# Antibody variants against a 2'-5' RNA ligase

The target is a 2'-5' RNA ligase from Eubacteriales, or possibly one domain of it.

Target sequence: MYLISLYFDEKIEKTIQQLIDKVAEKSGNKYMIEGRVPPHITISAFETEEESKVINVIDKVMREIKRGTLNWVSIGVFKKQVIFLMPVLNEYLNNLSFLINDSLLSVSDITFNKFYMPMQWVPHTTIGKKLSEEEMIIAFKTLQNNFKMFSGQVTKIGLAKTNPYEEIKVWIL

Starting antibody Fv, numbered sequentially along each chain: VH: EVKLVESGEGLVKPGGSLKLSCAASGFTFSSSIFSWVRQTPEKRLDWVAYIFAYVNFKYYADTVKGRFTISRDNARNTLYLQMSSLKSEDTAMYYCTRLERTGFSKYLSVWGTGTTVTVSS VL: DIVMTQSQKFMSTSVGDRVSVTCKASQNVRSYLAWYQQKSGQSPKVVIYSASTRYSGVPDRFTGSGSGTDFTLTISNVQSEDLAEYFCHQLLTLEQTFGGGTKLEIK

In silico complex, binder last:
């Protein structure tokens, strides 16, 4: 599976990584640390055999995209296993999501993951993943005690492949 | 109610410059996506450029890239097309349009009245 | 670029007839196709989008069909006010392209 993800300025990257590290310390679950994936927001997920065409399409889009500001405002969970920070779906983030997903439509064999498509998408920055029920309680309490709202800039967009994780290309904004 | 009105028509020599304006009314300009489409004397429609809201994304047809600049002034509800290094092939009626994007549905929902650019020696 | 071909430049018909305007794409554009009507001295107006969805206020006699590479705009019970030029338009790719147009004439 391919992912297109947003990455942030150094200050916010460190802020989010510190929360990830503290959740790992308090919960004992090291999944997020062992993965070594930087803090991010995934805006598109898809399957294709045409990786080079994806790169070409995104190259055209990225030439004119500028940095934008996001605001992380809430703690959320998916089922019992994932805890995350939720940014406001502001106009920058919403329009970037539409533009990226729309541009990829020209990749003829593309199959999108519906949970990253416009109107289905819940934007999030994962702090803990593959948590047990007890680990989730600890993770939530850790975030409740340490998270306060913050703002940061989107500074990079990246294309990656999963299972195993492989960074394919990064665009600096 | 919903209107787009172009202005800036002109006759210019090859290599010259011209700036087109498009005044919008009856809808929220700042959140809208706009494009320029031209119609040649042979009645062919050519997409020229479009500009997104909020993400500062602009995209140009290869035939005008490097010569034309699309821009917007949200405070004045006005779209612009700065044209330079004009060629005889740029002779056309220029329309500003609103690009509609609802989900993945796409179409040009609103067209202006058009303004004529003539490039002739 | 994706080339959009309208093979007939002119079509003649009579009031009350059924006419079909065709459009062929050089590559699969899925359903990202719109049809525009342009009457003499006027700007184009959208009549169909997403290949088959009528724009608000467009009469039921206008029908869009097709997907992929072959598209048709059908006008049933043609009226005198349908005298116009009709253009297809693909919006799948970043570079948008139009068909060459088909002028509908009423006998």
């Amino acid at each position: 599976m391919y992912l297109i993800s947003l990455y942030f300025d150094e200050k916010i990257e460190k802020t989010i990584q510190q929360l990830i590290d503290k959740v790992a310390e308090k919960s004992g679950n090291k999944y997020m640390i062992e993965g070594r994936v930087p803090p991010h927001i995934t805006i598109s997920a898809f399957e294709t055999e045409e990786e080079s065409k994806v790169i070409n399409v995104i190259d055209k889009v990225m030439r004119e995209i500028k940095r934008g500001t996001l605001n992380w405002v809430s703690i959320g969970v998916f089922k019992k296993q994932v805890i995350f920070l939720m940014p406001v779906l502001n106009e920058y983030l919403n329009n970037l999501s539409f533009l990226i997903n729309d541009s990829l439509l020209s990749v003829s064999d593309i199959t999108f993951n519906k949970f990253y498509m416009p109107m289905q998408w819940v934007p999030h920055t994962t702090i803990g993943k593959k948590l047990s029920e007890e680990e989730m309680i600890i993770a939530f309490k850790t975030l409740q005690n340490n998270f306060k709202m913050f703002s940061g800039q989107v500074t990079k967009i990246g294309l990656a492949k999963t299972n195993p994780y492989e960074e394919i290309k990064v665009w600096i904004l | 109610e919903v209107k787009l009105v172009e202005s800036g028509e002109g006759l210019v020599k090859p290599g010259g410059s011209l700036k087109l304006s498009c005044a919008a009314s009856g809808f929220t300009f700042s959140s809208s996506i706009f494009s320029w489409v031209r119609q040649t004397p042979e009645k062919r429609l050519d997409w020229v450029a479009y500009i997104f809201a909020y993400v500062n994304f602009k995209y140009y047809a290869d035939t005008v890239k490097g010569r034309f600049t699309i821009s917007r002034d949200n405070a004045r509800n006005t779209l612009y097309l700065q044209m330079s290094s004009l060629k005889s092939e740029d002779t056309a009626m220029y329309y500003c349009t609103r690009l509609e994007r609802t989900g993945f549905s796409k179409y040009l929902s609103v067209w202006g009245t058009g303004t004529t650019v003539t490039v002739s020696s | 670029d994706i080339v959009m071909t309208q093979s007939q430049k002119f079509m003649s018909t009579s009031v009350g007839d059924r006419v079909s305007v065709t459009c062929k794409a050089s590559q699969n554009v899925r359903s990202y196709l719109a049809w525009y009507q342009q009457k003499s001295g006027q700007s184009p107006k959208v009549v169909i989008y997403s290949a088959s969805t009528r724009y608000s206020g467009v009469p039921d006699r206008f029908t869009g069909s097709g997907s992929g590479t072959d598209f048709t705009l059908t006008i049933s019970n043609v009226q005198s006010e349908d005298l116009a030029e009709y253009f297809c338009h693909q919006l799948l790719t970043l570079e948008q392209t139009f068909g060459g147009g088909t002028k509908l004439e009423i006998k």

Every structure and binding effect described here is a computational prediction, not a measurement.

## 1. Heavy F52L/Y54W/F57V

Is any binding penalty predicted from heavy F52L/Y54W/F57V? Yes, a large one. In the starting CDR-H2, Phe52 rests on the target's Leu99, Tyr54 on Glu91, and Phe57 on Val61, Ile65 and Leu99. The mutant cannot be placed reliably on the target. Trading two rings for smaller side chains may leave this hydrophobic patch poorly covered, but Trp54 arrives too, so no single change can be blamed.

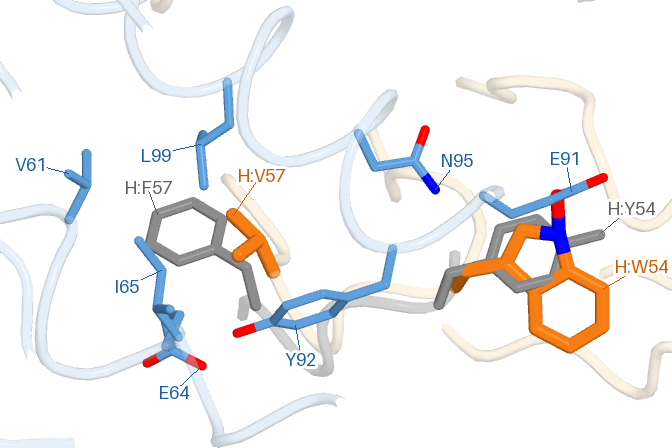
Heavy F57V and Y54W near the target's Val61, Ile65, Glu91 and Leu99, with old side chains gray, new ones orange and target residues blue. These views use one predicted model apiece and draw its polar contacts as dashes; the text goes by what most predictions agree on, which may be fewer bonds.

## 2. Heavy K106R

Gain, loss or no change in predicted binding from heavy K106R? A large loss. Lys106, in CDR-H3, lies against the target's Asp102 and forms a salt bridge with it. Arginine keeps the charge, yet the modelled binding position becomes uncertain. Charge alone is apparently not enough, and lysine's slimmer tip may fit better.

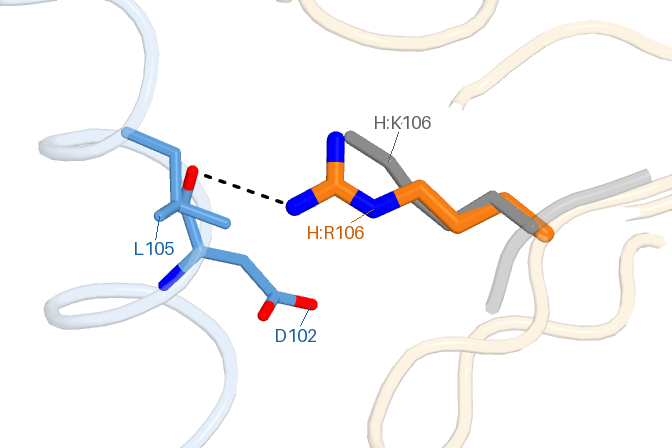
Heavy K106R beside the target's Asp102 and Leu105.

## 3. Light R30W

Hypothetically, would light R30W make this antibody worse or better at binding? Worse, the prediction says. Arg30, in CDR-L1, only grazes the target's Leu105, Val107, Ser108 and Ile110, and the tryptophan mutant yields no trustworthy complex. Such faint contacts explain little, though a rigid, bulky ring may suit this edge less than a flexible polar chain.

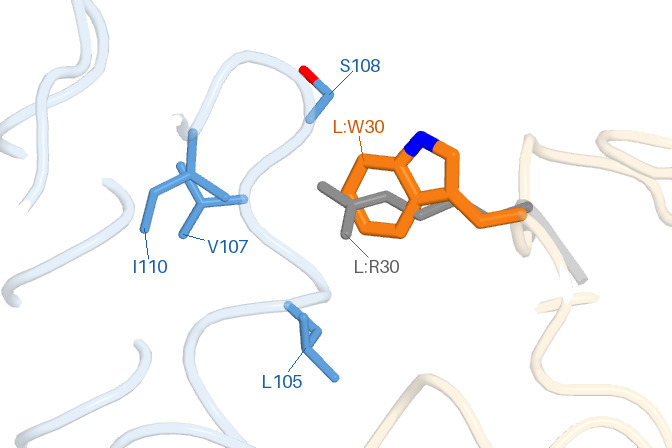
Light R30W near the target's Leu105, Val107, Ser108 and Ile110.

## 4. Heavy Y54Q

Would heavy Y54Q tighten or loosen the modelled grip on the target? Loosen it. Tyr54 lays its ring against the target's Glu91, whereas with glutamine the antibody's placement is unclear. Glutamine could in principle hydrogen-bond to glutamate, so the result suggests that a flat packing surface matters more here than a polar partner.

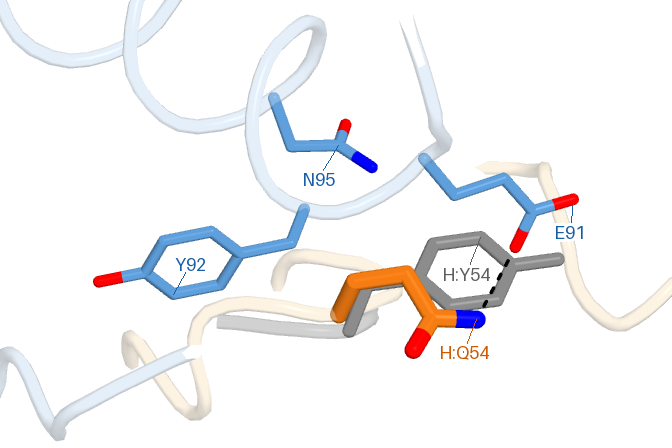
Heavy Y54Q with the target's Glu91, Tyr92 and Asn95.

## 5. Light L94V

Does light L94V carry a predicted binding penalty? Yes, a heavy one. Leu94, in CDR-L3, leans on the target's Lys60, and the valine mutant has no dependable docked arrangement. Lysine's long hydrocarbon stem is a useful packing surface, which the shorter valine may fail to reach.

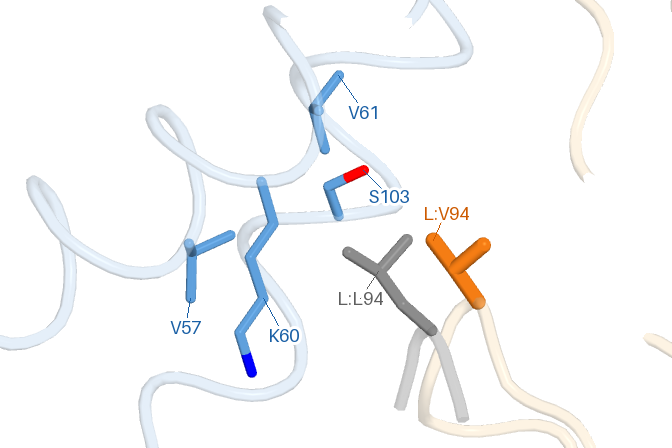
Light L94V among the target's Val57, Lys60, Val61 and Ser103.

## 6. Heavy K106P

Is the computed effect of heavy K106P a gain, a loss or no change? A large loss. Proline cannot reproduce Lys106's salt bridge to the target's Asp102, and it also constrains the loop's backbone. No convincing complex emerges. Taken with the arginine mutant, this suggests that the site needs both lysine's charge and its shape.

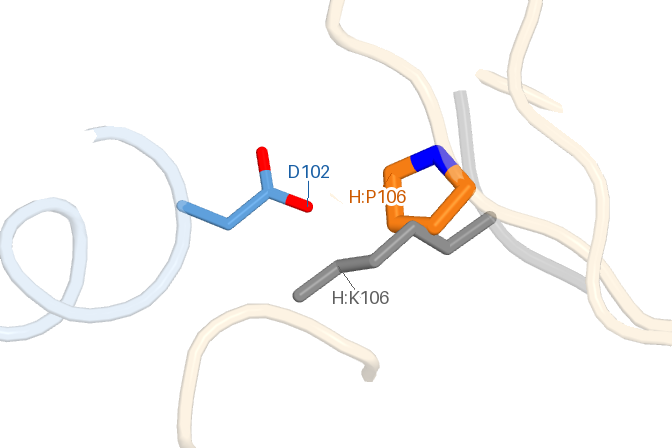
Heavy K106P next to the target's Asp102.

## 7. Heavy Y54W/F104I

Would heavy Y54W/F104I be expected to make binding worse or better? Worse. Tyr54 meets the target's Glu91, while Phe104 in CDR-H3 covers Asn101, Leu105 and Met117. The mutant's position on the target is unresolved. Tryptophan may be too large, or isoleucine too short, and the pair cannot tell us which. The starting antibody is still the best design so far.

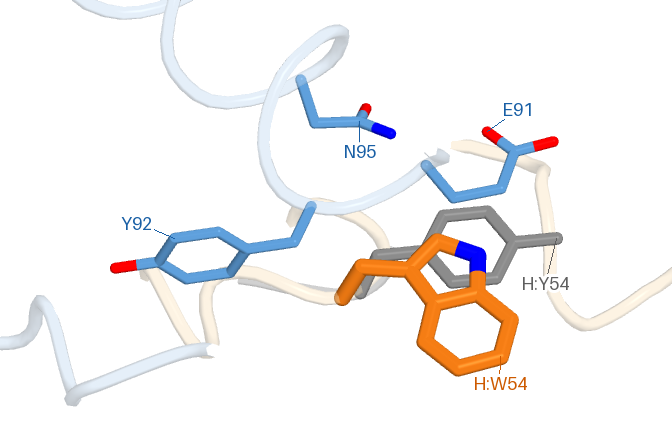
Heavy Y54W beside the target's Glu91, Tyr92 and Asn95.

## 8. Heavy Y54F

Would heavy Y54F tighten or loosen the predicted hold? Tighten it. Phe54 keeps tyrosine's contact with the target's Glu91 and also settles against Asn95. Only a hydroxyl is removed, so a plain ring seems to sit more comfortably on this helical surface. That fits the setback with glutamine, which has no ring. The mutant becomes the best design so far.

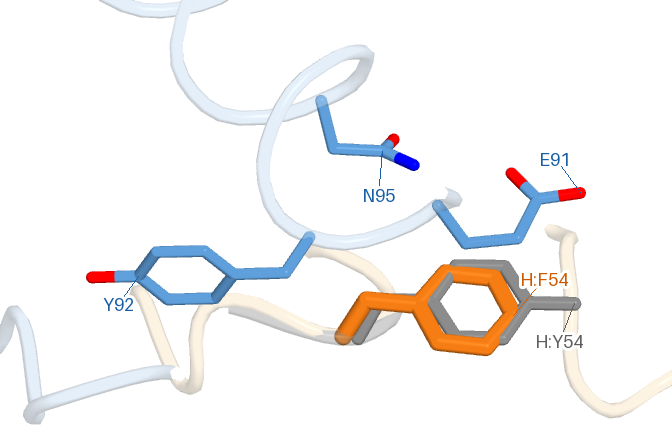
Heavy Y54F against the target's Glu91, Tyr92 and Asn95.

## 9. Heavy N56Q/F57I

Any penalty to modelled binding from heavy N56Q/F57I? Yes, a large one. In the starting complex, Asn56 touches the target's Lys66, and Phe57 spans Val61, Ile65 and Leu99. The new mutant cannot be positioned with any certainty. Both mutants that remove the Phe57 ring fare very badly, hinting that its breadth matters, but neither tests it alone. The best design so far still carries only heavy Y54F.

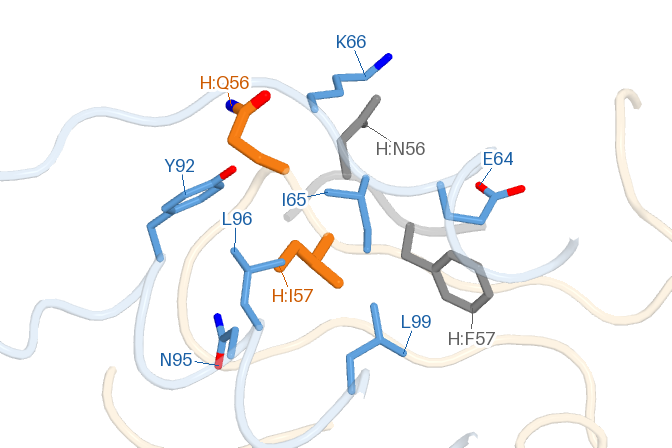
Heavy F57I and N56Q near the target's Ile65, Lys66, Leu96 and Leu99.

## 10. Heavy A53P

Gain, loss or no change in expected binding from heavy A53P? Gain. Both alanine and proline merely brush the target's Asn95, so the contacts do not explain it. Proline restricts the backbone and may hold CDR-H2 in a shape that suits the target. Pro53 joins Phe54 in the best design so far.

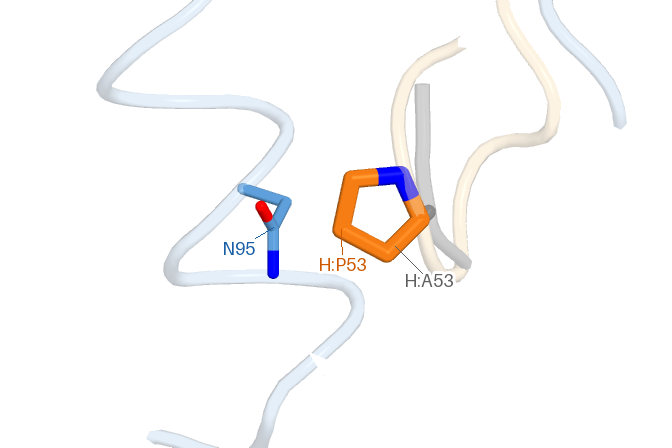
Heavy A53P beside the target's Asn95.

## 11. Heavy F54Y/G103V

Hypothetically, would heavy F54Y/G103V make a worse binder or a better one? Worse, as modelled. Residue 54 meets the target's Glu91 with either ring. In CDR-H3, Gly103 hardly reaches the target's Phe98, whereas Val103 presses on Phe98 and Met119.

Nearby contacts shift as well. Heavy Arg101 gains packing and a salt bridge with the target's Asp102 but gives up a hydrogen bond to Asn95, and heavy Phe104 loses touch with the target's Asn101 and Asp102. Valine may displace the loop, although undoing the helpful Y54F change could also account for the loss. Neither change is kept.

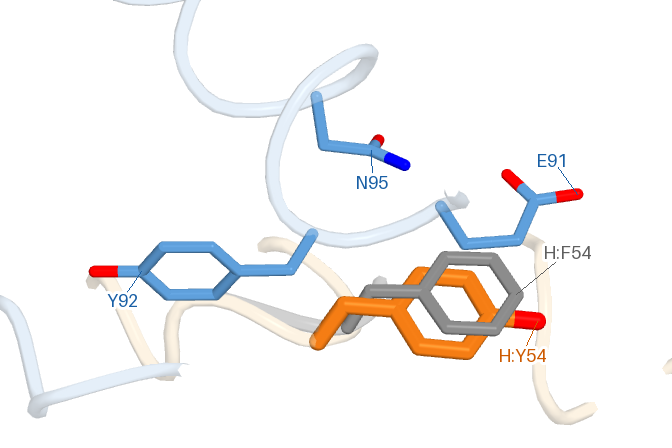
Heavy F54Y with the target's Glu91, Tyr92 and Asn95.

## 12. Heavy N56D/F104M

Would heavy N56D/F104M tighten or loosen the computed grip? Tighten it. In the best design so far, Asn56 only skims the target's Glu64 and Lys66. Asp56 sits against Lys66, whose charge complements its own. Met104 retains Phe104's contacts with the target's Asn101, Asp102, Leu105, Met117 and Pro118 and adds Phe98, perhaps because a flexible chain follows the uneven surface.

Heavy Pro53 also now rests on the target's Asn95, and light Leu94 on Ser103. Either change could be responsible for the gain, and both are carried forward.

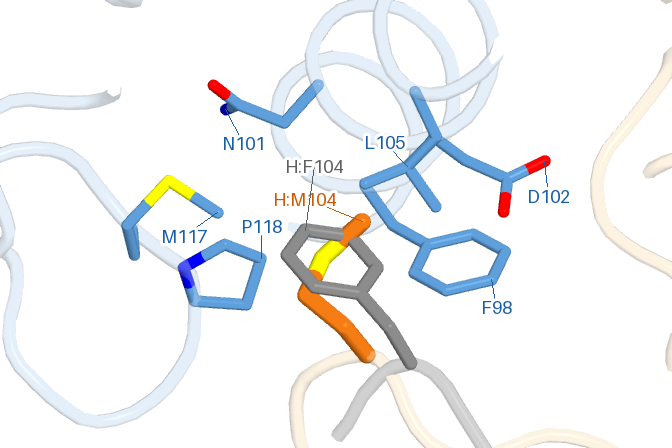
Heavy F104M among the target's Phe98, Asn101, Asp102, Leu105, Met117 and Pro118.

## 13. Heavy S32A/Y107W and light L92I

Any predicted binding penalty from heavy S32A/Y107W with light L92I? None; it's a bonus. Heavy positions 32, in CDR-H1, and 107, in CDR-H3, make no lasting contact with the target before or after. In CDR-L3, light Ile92 keeps leucine's contact with the target's Leu105 but drops Ser106.

The changed residues' own contacts do not explain the gain. Heavy Ser31 acquires a hydrogen bond to the target's Glu91, so the benefit may come indirectly through loop positioning. All three changes enter the best design so far, with none individually credited.

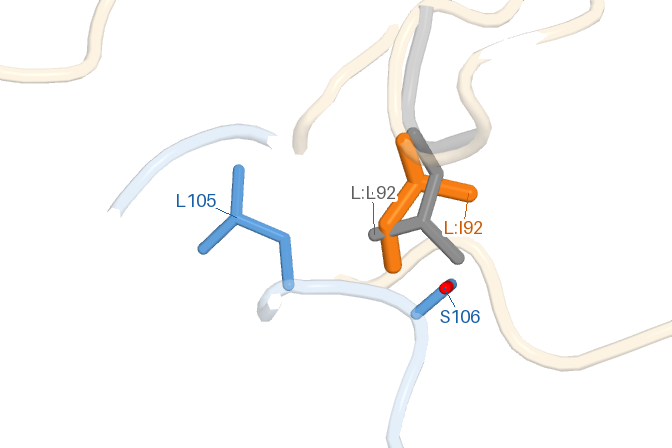
Light L92I beside the target's Leu105 and Ser106.

## 14. Heavy P53T

Does heavy P53T bring a predicted gain, a loss or no change? A loss. Pro53 sits snugly on the target's Asn95, while threonine makes only glancing contact. Three other heavy-chain contacts with the target disappear: Ser31's hydrogen bond to Glu91, Phe54's packing on Tyr92, and Val55's backbone-to-backbone hydrogen bond with Lys66. Since proline outperforms both alanine and threonine, its rigidity probably helps align the neighboring residues. Pro53 stays.

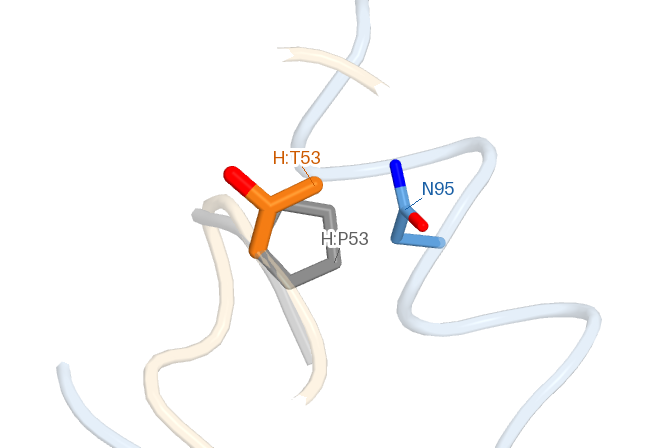
Heavy P53T next to the target's Asn95.

## What the target wants

The best design overall is mutant 13, which carries heavy S32A/A53P/Y54F/N56D/F104M/Y107W and light L92I. It is predicted to bind far better than the start, with a confidently modelled interface.

Final sequence: VH: EVKLVESGEGLVKPGGSLKLSCAASGFTFSSAIFSWVRQTPEKRLDWVAYIFPFVDFKYYADTVKGRFTISRDNARNTLYLQMSSLKSEDTAMYYCTRLERTGMSKWLSVWGTGTTVTVSS VL: DIVMTQSQKFMSTSVGDRVSVTCKASQNVRSYLAWYQQKSGQSPKVVIYSASTRYSGVPDRFTGSGSGTDFTLTISNVQSEDLAEYFCHQLITLEQTFGGGTKLEIK

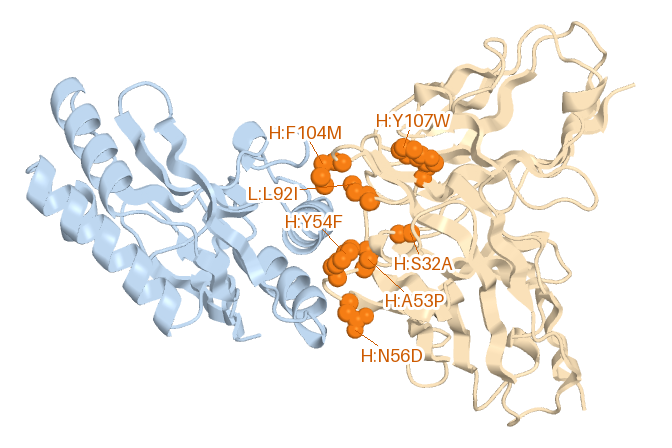
The whole final complex, with the target pale blue, the antibody pale orange and side chains that differ from the start shown as orange spheres.

The predictions favor a firm, largely hydrophobic CDR-H2 across the target's helices. Heavy Phe52 and Phe57 share the target's Leu99, also reaching Phe98 and Val61 respectively, while heavy Val55 touches Ile65, Tyr92, Asn95 and Leu96. Single changes support proline at heavy 53 and a plain phenyl ring at heavy 54, over the target's Glu91 and Tyr92.

Around the target's Leu105, the favored design uses flexible, nonpolar heavy Met104 together with light Tyr32 and Ile92, while light Arg30 hydrogen-bonds to that leucine's backbone. Three salt bridges join antibody to target: heavy Lys106 to Asp102, heavy Asp56 to Lys66, and light Glu95 to Lys60, where light Leu94 also packs. Heavy Met104 and Asp56 and light Ile92 are supported only as parts of combinations.

The predictions argue most strongly against arginine or proline at heavy 106 and valine at light 94. They also disfavor glutamine at heavy 54, threonine at heavy 53 and tryptophan at light 30. Removing the rings at heavy 52 or 57 looks risky, though that evidence comes only from combined changes.